Substitutions in a minibinder against a Streptomyces DUF3515 protein

Target, a DUF3515 domain-containing protein from Streptomyces: MLMAAAGCSSSSDADTGAAVPSPSAKEAAACAALDKALPDSVAGQKRHDPTPDSPLTARWGNGDAEIVLRCGIPRPEEMSDPTLPGVGVEGVDWTVQQRAEGPRFITQYRDPYVELLTGKRYANDASVLQPFGAPIQQAIAKTV

Starting binder, 73 residues: MIRPGDVIKMEVRLYRRDADGRLLALTFTEFENGRVLVEYESEADLSYEEVLEIFRRSPFLRNMPPPTEVRRR

A model of the two together, with the target as the first chain:
Amino acid sequence: MLMAAAGCSSSSDADTGAAVPSPSAKEAAACAALDKALPDSVAGQKRHDPTPDSPLTARWGNGDAEIVLRCGIPRPEEMSDPTLPGVGVEGVDWTVQQRAEGPRFITQYRDPYVELLTGKRYANDASVLQPFGAPIQQAIAKTV
Amino acid sequence: MIRPGDVIKMEVRLYRRDADGRLLALTFTEFENGRVLVEYESEADLSYEEVLEIFRRSPFLRNMPPPTEVRRR
Repeated sequence: MLMAAAGCSSSSDADTGAAVPSPSAKEAAACAALDKALPDSVAGQKRHDPTPDSPLTARWGNGDAEIVLRCGIPRPEEMSDPTLPGVGVEGVDWTVQQRAEGPRFITQYRDPYVELLTGKRYANDASVLQPFGAPIQQAIAKTV
Repeated sequence: MIRPGDVIKMEVRLYRRDADGRLLALTFTEFENGRVLVEYESEADLSYEEVLEIFRRSPFLRNMPPPTEVRRR
């Protein structure tokens, strides 16, 4: 007797963890180098990666202090909006989107794109970006 | 102006466009001694008070001391 897997939770299971990006092999190699360079603590928050565990994702802290990194996301449509503010910290430029859950940051002028989803604690604090500067500069090349 | 012996604590570059699409770009450099240098690029000179207003309204600079020196690039 076969379980009817047609209504299976496989698509739900694919969505139960953090959305892991699907970059090209070249982009994935850059993301793996970034992952290796990421700090154990950011803004006083300890690293504990999301499920599923991947070199394309990283997480620090919880709740309003949470910081989630995704590396190798496709180019966000928001990058075409010139009215979004830009912020540069430690040699890395970011496009900023405010969210109810806290600010979202996306790298500019680099391939692959790196995304930070940050909690409400960081709504007024560009210093959260500071520890990511050197790792990104080391691992992710500028596109000019 | 960056001086001999200065130690940079934080550097933030902000840019945005006004309603007419004009670009304003500012670099805020905080030193360990609490001094904050602002260097900006704009079509017009900005007064210190105008830069201070930009600083006060920016959500990304609230943990930085207010500007102590402003220069146009």

The target site includes the strand from G86 to V89, the loop from P82 to P85, strand residues D93, V96, P103 and F105, loop residue Q108, and a stretch from A123 to Q130 that runs into a helix. The binder's first strand pairs with the target backbone at G86 and G88, while its second helix sets F60 against V96, F105 and A126.

Every structure and binding effect here is computed, not measured. Each step is compared with the template, the best design so far. All substitutions are in the binder, and residues numbered above 73 belong to the target.

1. Problem: Are Y to F at position 15 and R to N at position 62 expected to increase affinity? Solution: Yes, an increase is expected. On the first strand, F15 keeps the backbone pairing with G86 and trades a hydrogen bond to Q108 for added packing against V87 and D93. On the second helix, N62 adds a hydrogen bond to N124. Either could be responsible, and both enter the template.

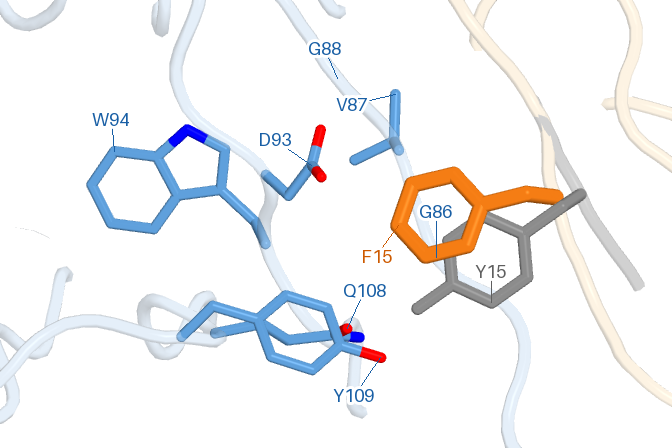
Y to F at position 15, old side chain gray and new orange, with target residues including V87, D93 and Q108 in blue. Throughout, dashed lines are the polar contacts of just the one model drawn; a bond that most other predictions lack is treated as absent in the text.

2. Problem: Is the variant with F to I at position 15 predicted to bind worse than the template? Solution: Yes, it is predicted to be worse. Isoleucine holds on to G86 but loses V87, D93 and Q108. The smaller, branched side chain apparently cannot span the surface that the ring covers.

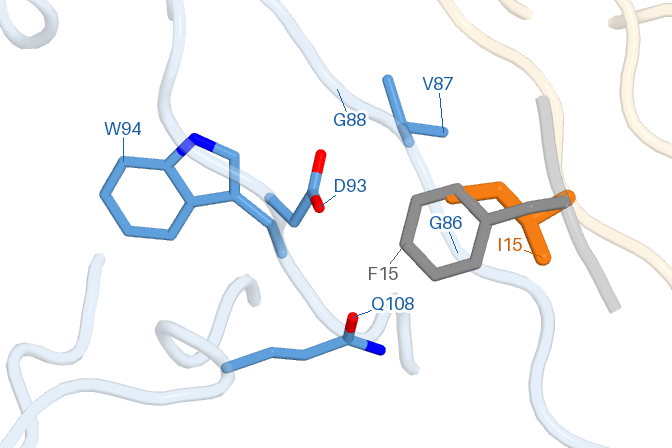
F to I at position 15, with target G86, V87, D93 and Q108.

3. Problem: Do M to S at position 10 and N to L at position 63 improve the modelled fit? Solution: No, predicted binding worsens. First-strand M10 lies against V89, A126, S127 and Q130, whereas serine only grazes Q130. On the second helix, L63 replaces a hydrogen bond to D125 with packing against N124 and D125, polar neighbours that probably suit leucine poorly.

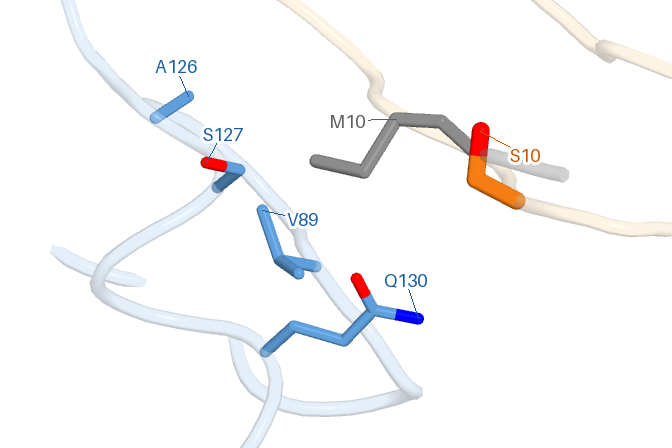
M to S at position 10, with target V89, A126, S127 and Q130.

4. Problem: With E to F at position 11 and A to H at position 19, is binding predicted to be tighter or looser? Solution: Much looser, the prediction says. First-strand F11 only skims the target around E90, as the glutamate does, and loop residue H19 loses a faint contact with T83. Binder F60 gains P103. These contacts do not explain so large a drop.

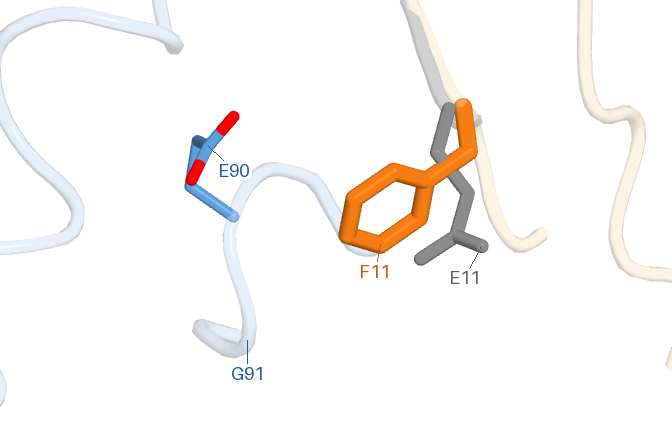
E to F at position 11, with target E90 and G91.

5. Problem: Should I expect R to Q at position 16 to boost binding? Solution: Yes, a boost is predicted, and Q16 joins the template. Both side chains brush the target loop at T83 and P85 from the first strand, and glutamine also brushes L84. Elsewhere V12 gains V89 and F60 gains N124 and D125, while M10 loses V89 and A126 and R13 loses its salt bridge to D93. The benefit may come from this resettling.

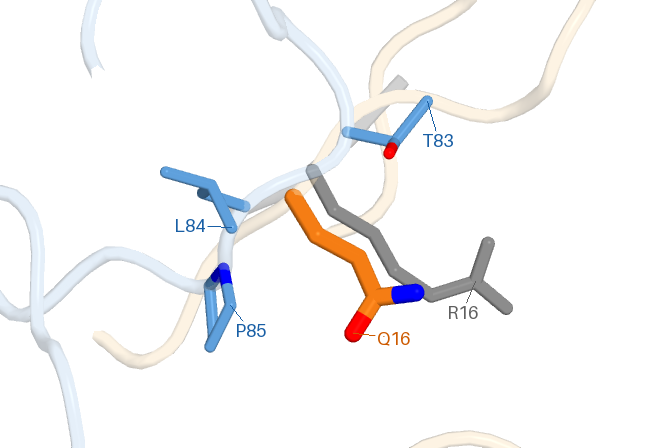
R to Q at position 16, with target T83, L84 and P85.

6. Problem: Are V to L at position 12 and R to Q at position 17 expected to increase affinity? Solution: No; a large decrease is expected. On the first strand, L12 keeps V89 but loses A126, and Q17 stays peripheral, near P82. Binder L14 loses V87 and N63 loses N124, although the R13 salt bridge returns. Leucine's shape may fit poorly, but its effect is not isolated.

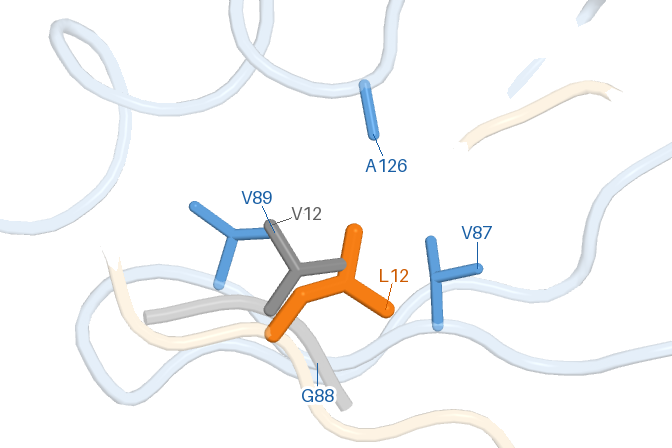
V to L at position 12, with target V87, V89 and A126.

7. Problem: Is the variant with T to V at position 27 and V to I at position 51 predicted to bind worse than the template? Solution: Yes, far worse by prediction. Neither position, on the second strand and first helix respectively, steadily touches the target before or after. The effect is presumably indirect: L14 loses V87, F15 loses Q108 and F60 loses N124, even as M10 and R13 regain contacts.

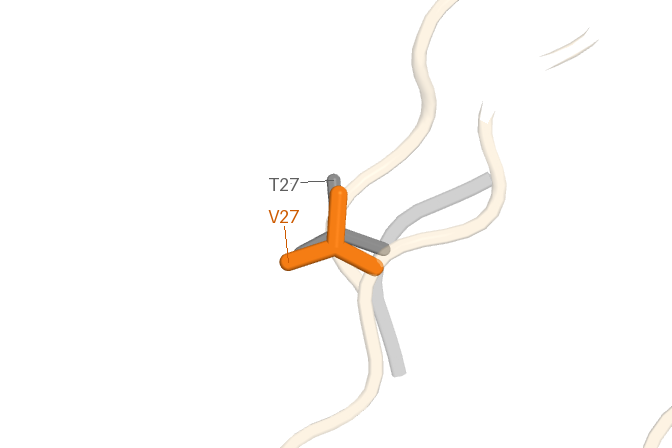
T to V at position 27, with no target residue near enough to draw.

8. Problem: Do F to T at position 15 and P to E at position 59 improve modelled complementarity? Solution: No, predicted binding worsens sharply. T15 retains only the backbone hydrogen bond to G86, and R13 stops packing against G88. On the second helix, E59 meets N124 as proline does. Losing the ring is a likely cause, in line with step 2.

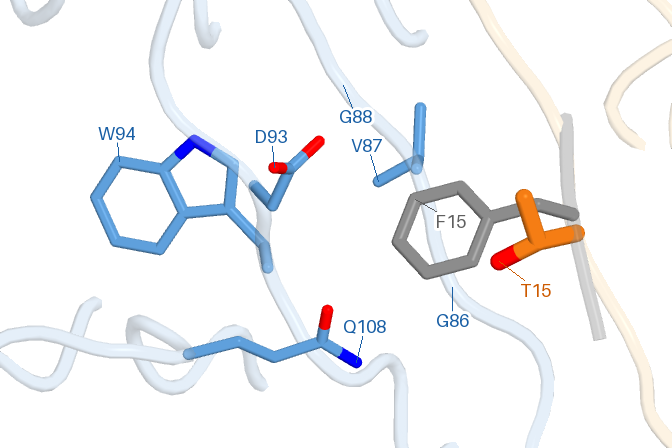
F to T at position 15, with target G86, V87, D93 and Q108.

9. Problem: Could you tell me whether E to V at position 11 and P to N at position 59 tighten or loosen predicted binding? Solution: It is predicted to loosen, unfortunately. Position 11 stays marginal, while N59 only brushes A123 and N124, giving up proline's packing against N124. R13 also loses its packing against G88. Proline's rigid ring may help seat the helix.

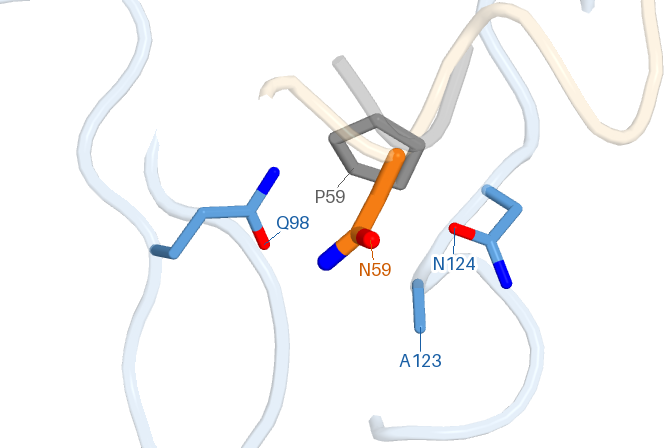
P to N at position 59, with target Q98, A123 and N124.

10. Problem: Should I expect F to Y at position 15 and Q to R at position 16 to boost binding? Solution: No, expect a steep decline. Y15 forms a hydrogen bond to D93 but leaves Q108, and R16 has no stable contact. V12 loses V89, and N63 shifts from N124 to D125. Step 5 suggests that arginine carries at least part of the cost.

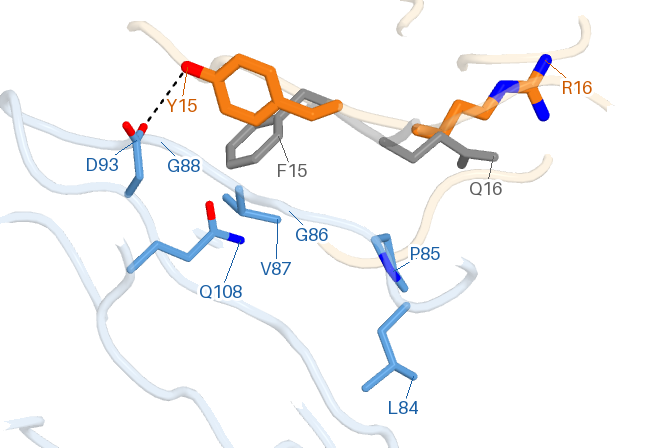
F to Y at position 15 and Q to R at position 16, with target P85, G86, D93 and Q108.

11. Problem: Are V to I at position 12 and L to S at position 24 expected to increase affinity? Solution: Yes, an increase is expected, and both enter the template. I12 keeps V89 and A126 and takes over S127 from M10. Q16 now hydrogen bonds to the T83 backbone and rests against P85, and F60 gains P103. Unlike leucine, isoleucine keeps valine's branching near the backbone, which may suit this spot. Second-strand S24 makes no steady contact but could contribute indirectly.

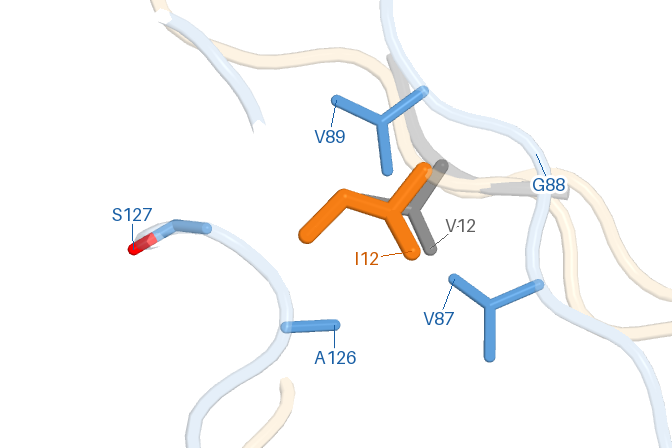
V to I at position 12, with target V89, A126 and S127.

12. Problem: Is the variant with I to L at position 2 and M to S at position 10 predicted to bind worse than the template? Solution: Yes, it is predicted to be far worse. Loop position 2 stays off the interface, and both residues at position 10 merely graze Q130. However, K9 loses its backbone hydrogen bond to Q130, and I12 loses V89 and A126. Methionine may help hold its neighbours in place.

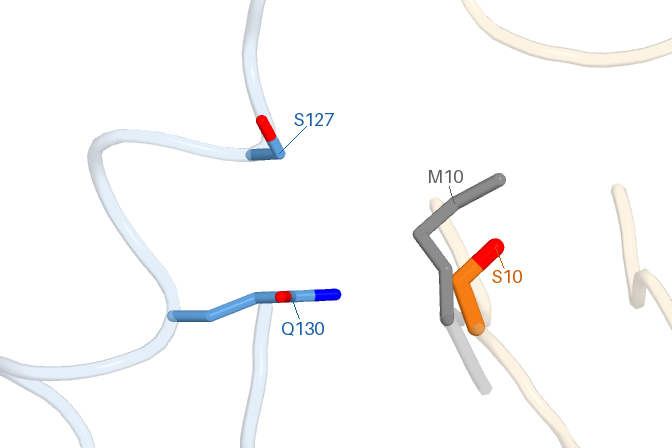
M to S at position 10, with target S127 and Q130.

13. Problem: Do F to T at position 15 and F to V at position 60 improve the modelled fit? Solution: No, predicted binding worsens greatly. F60 covers V87, V96, P103, F105 and N124 through A126, whereas valine reaches only A126. T15 again keeps just its backbone bond. Valine seems too small for this largely hydrophobic patch, though the two losses cannot be separated.

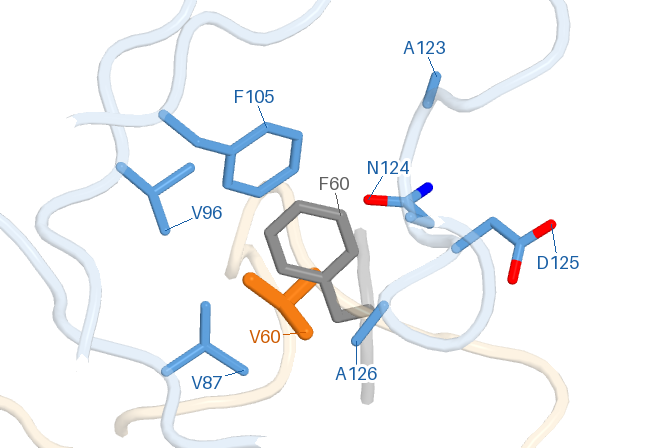
F to V at position 60, with target V87, V96, F105 and A126.

14. Problem: Is the variant with P to Y at position 59 predicted to bind more tightly or more loosely? Solution: Far more loosely, as modelled. Y59 reaches V96 and makes a backbone hydrogen bond to N124, but proline's packing there is gone. F60 loses P103, and R13 no longer packs against G88. The bulky ring may disturb the seating of F60.

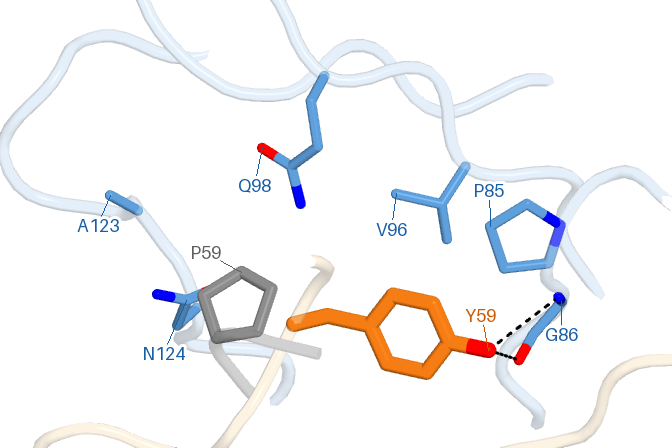
P to Y at position 59, with target V96, Q98 and N124.

15. Problem: Should I expect R to Q at position 13 and F to L at position 15 to boost binding? Solution: No, expect a large decline. In the template, these positions pair with the backbone of G88 and G86. The variant cannot be placed reliably on the target, so no new contacts are available to explain the result.

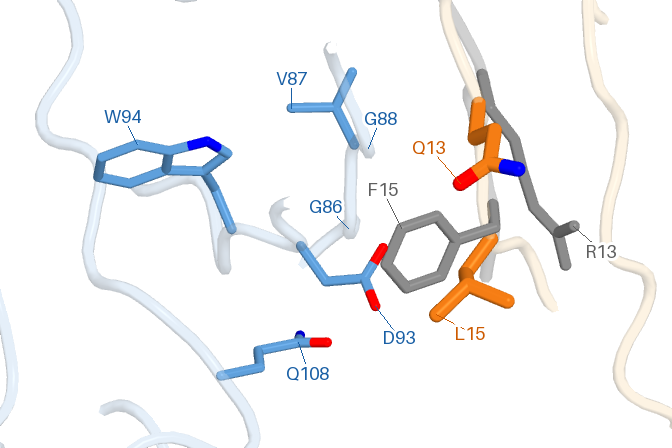
R to Q at position 13 and F to L at position 15, with target G86, G88 and D93.

16. Problem: Are L to F at position 14 and F to Y at position 15 expected to increase affinity? Solution: No; little or no change is expected, and the template stays. First-strand F14 settles against V87 and A126, where leucine only skims the target. Y15 swaps packing against Q108 for a hydrogen bond, and R13 loses its packing against G88. Gains and losses may cancel.

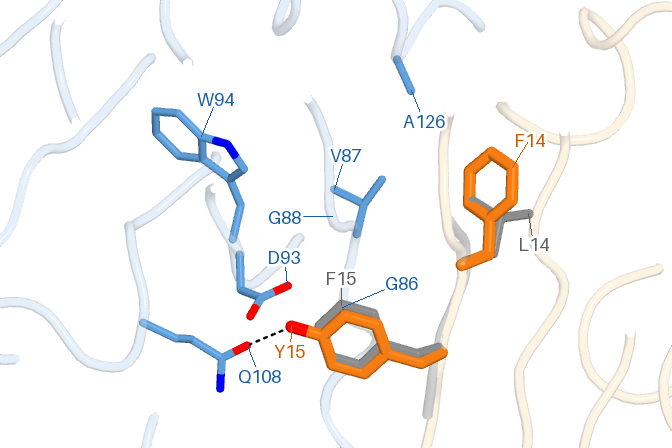
L to F at position 14 and F to Y at position 15, with target V87, Q108 and A126.

The best design comes from step 11 and carries I12, F15, Q16, S24 and N62. It is predicted to bind far better than the start, with a confidently modelled interface.

Its sequence: MIRPGDVIKMEIRLFQRDADGRLSALTFTEFENGRVLVEYESEADLSYEEVLEIFRRSPFLNNMPPPTEVRRR

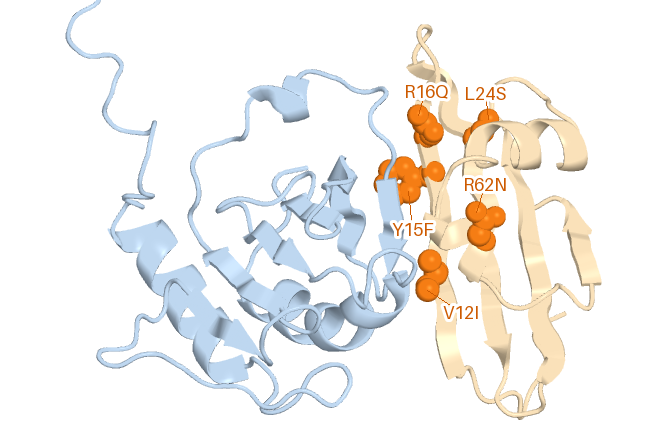
The whole final complex, target pale blue and binder pale orange, with side chains that differ from the start as orange spheres.

The predictions favor a binder strand paired with target G88 and G86 through positions 13 and 15. They favor an aromatic ring at 15 over V87, D93 and Q108, isoleucine at 12 against V89, A126 and S127, and glutamine over arginine at 16 beside the T83 loop. On the helix, they favor F60 in the hydrophobic patch around V96 and F105, with proline at 59 and asparagines at 62 and 63 near N124. Several of these preferences rest on paired substitutions. The predictions argue against non-aromatic side chains at 15 and tyrosine at 59 and, less certainly, against serine at 10, leucine at 12 and valine at 60.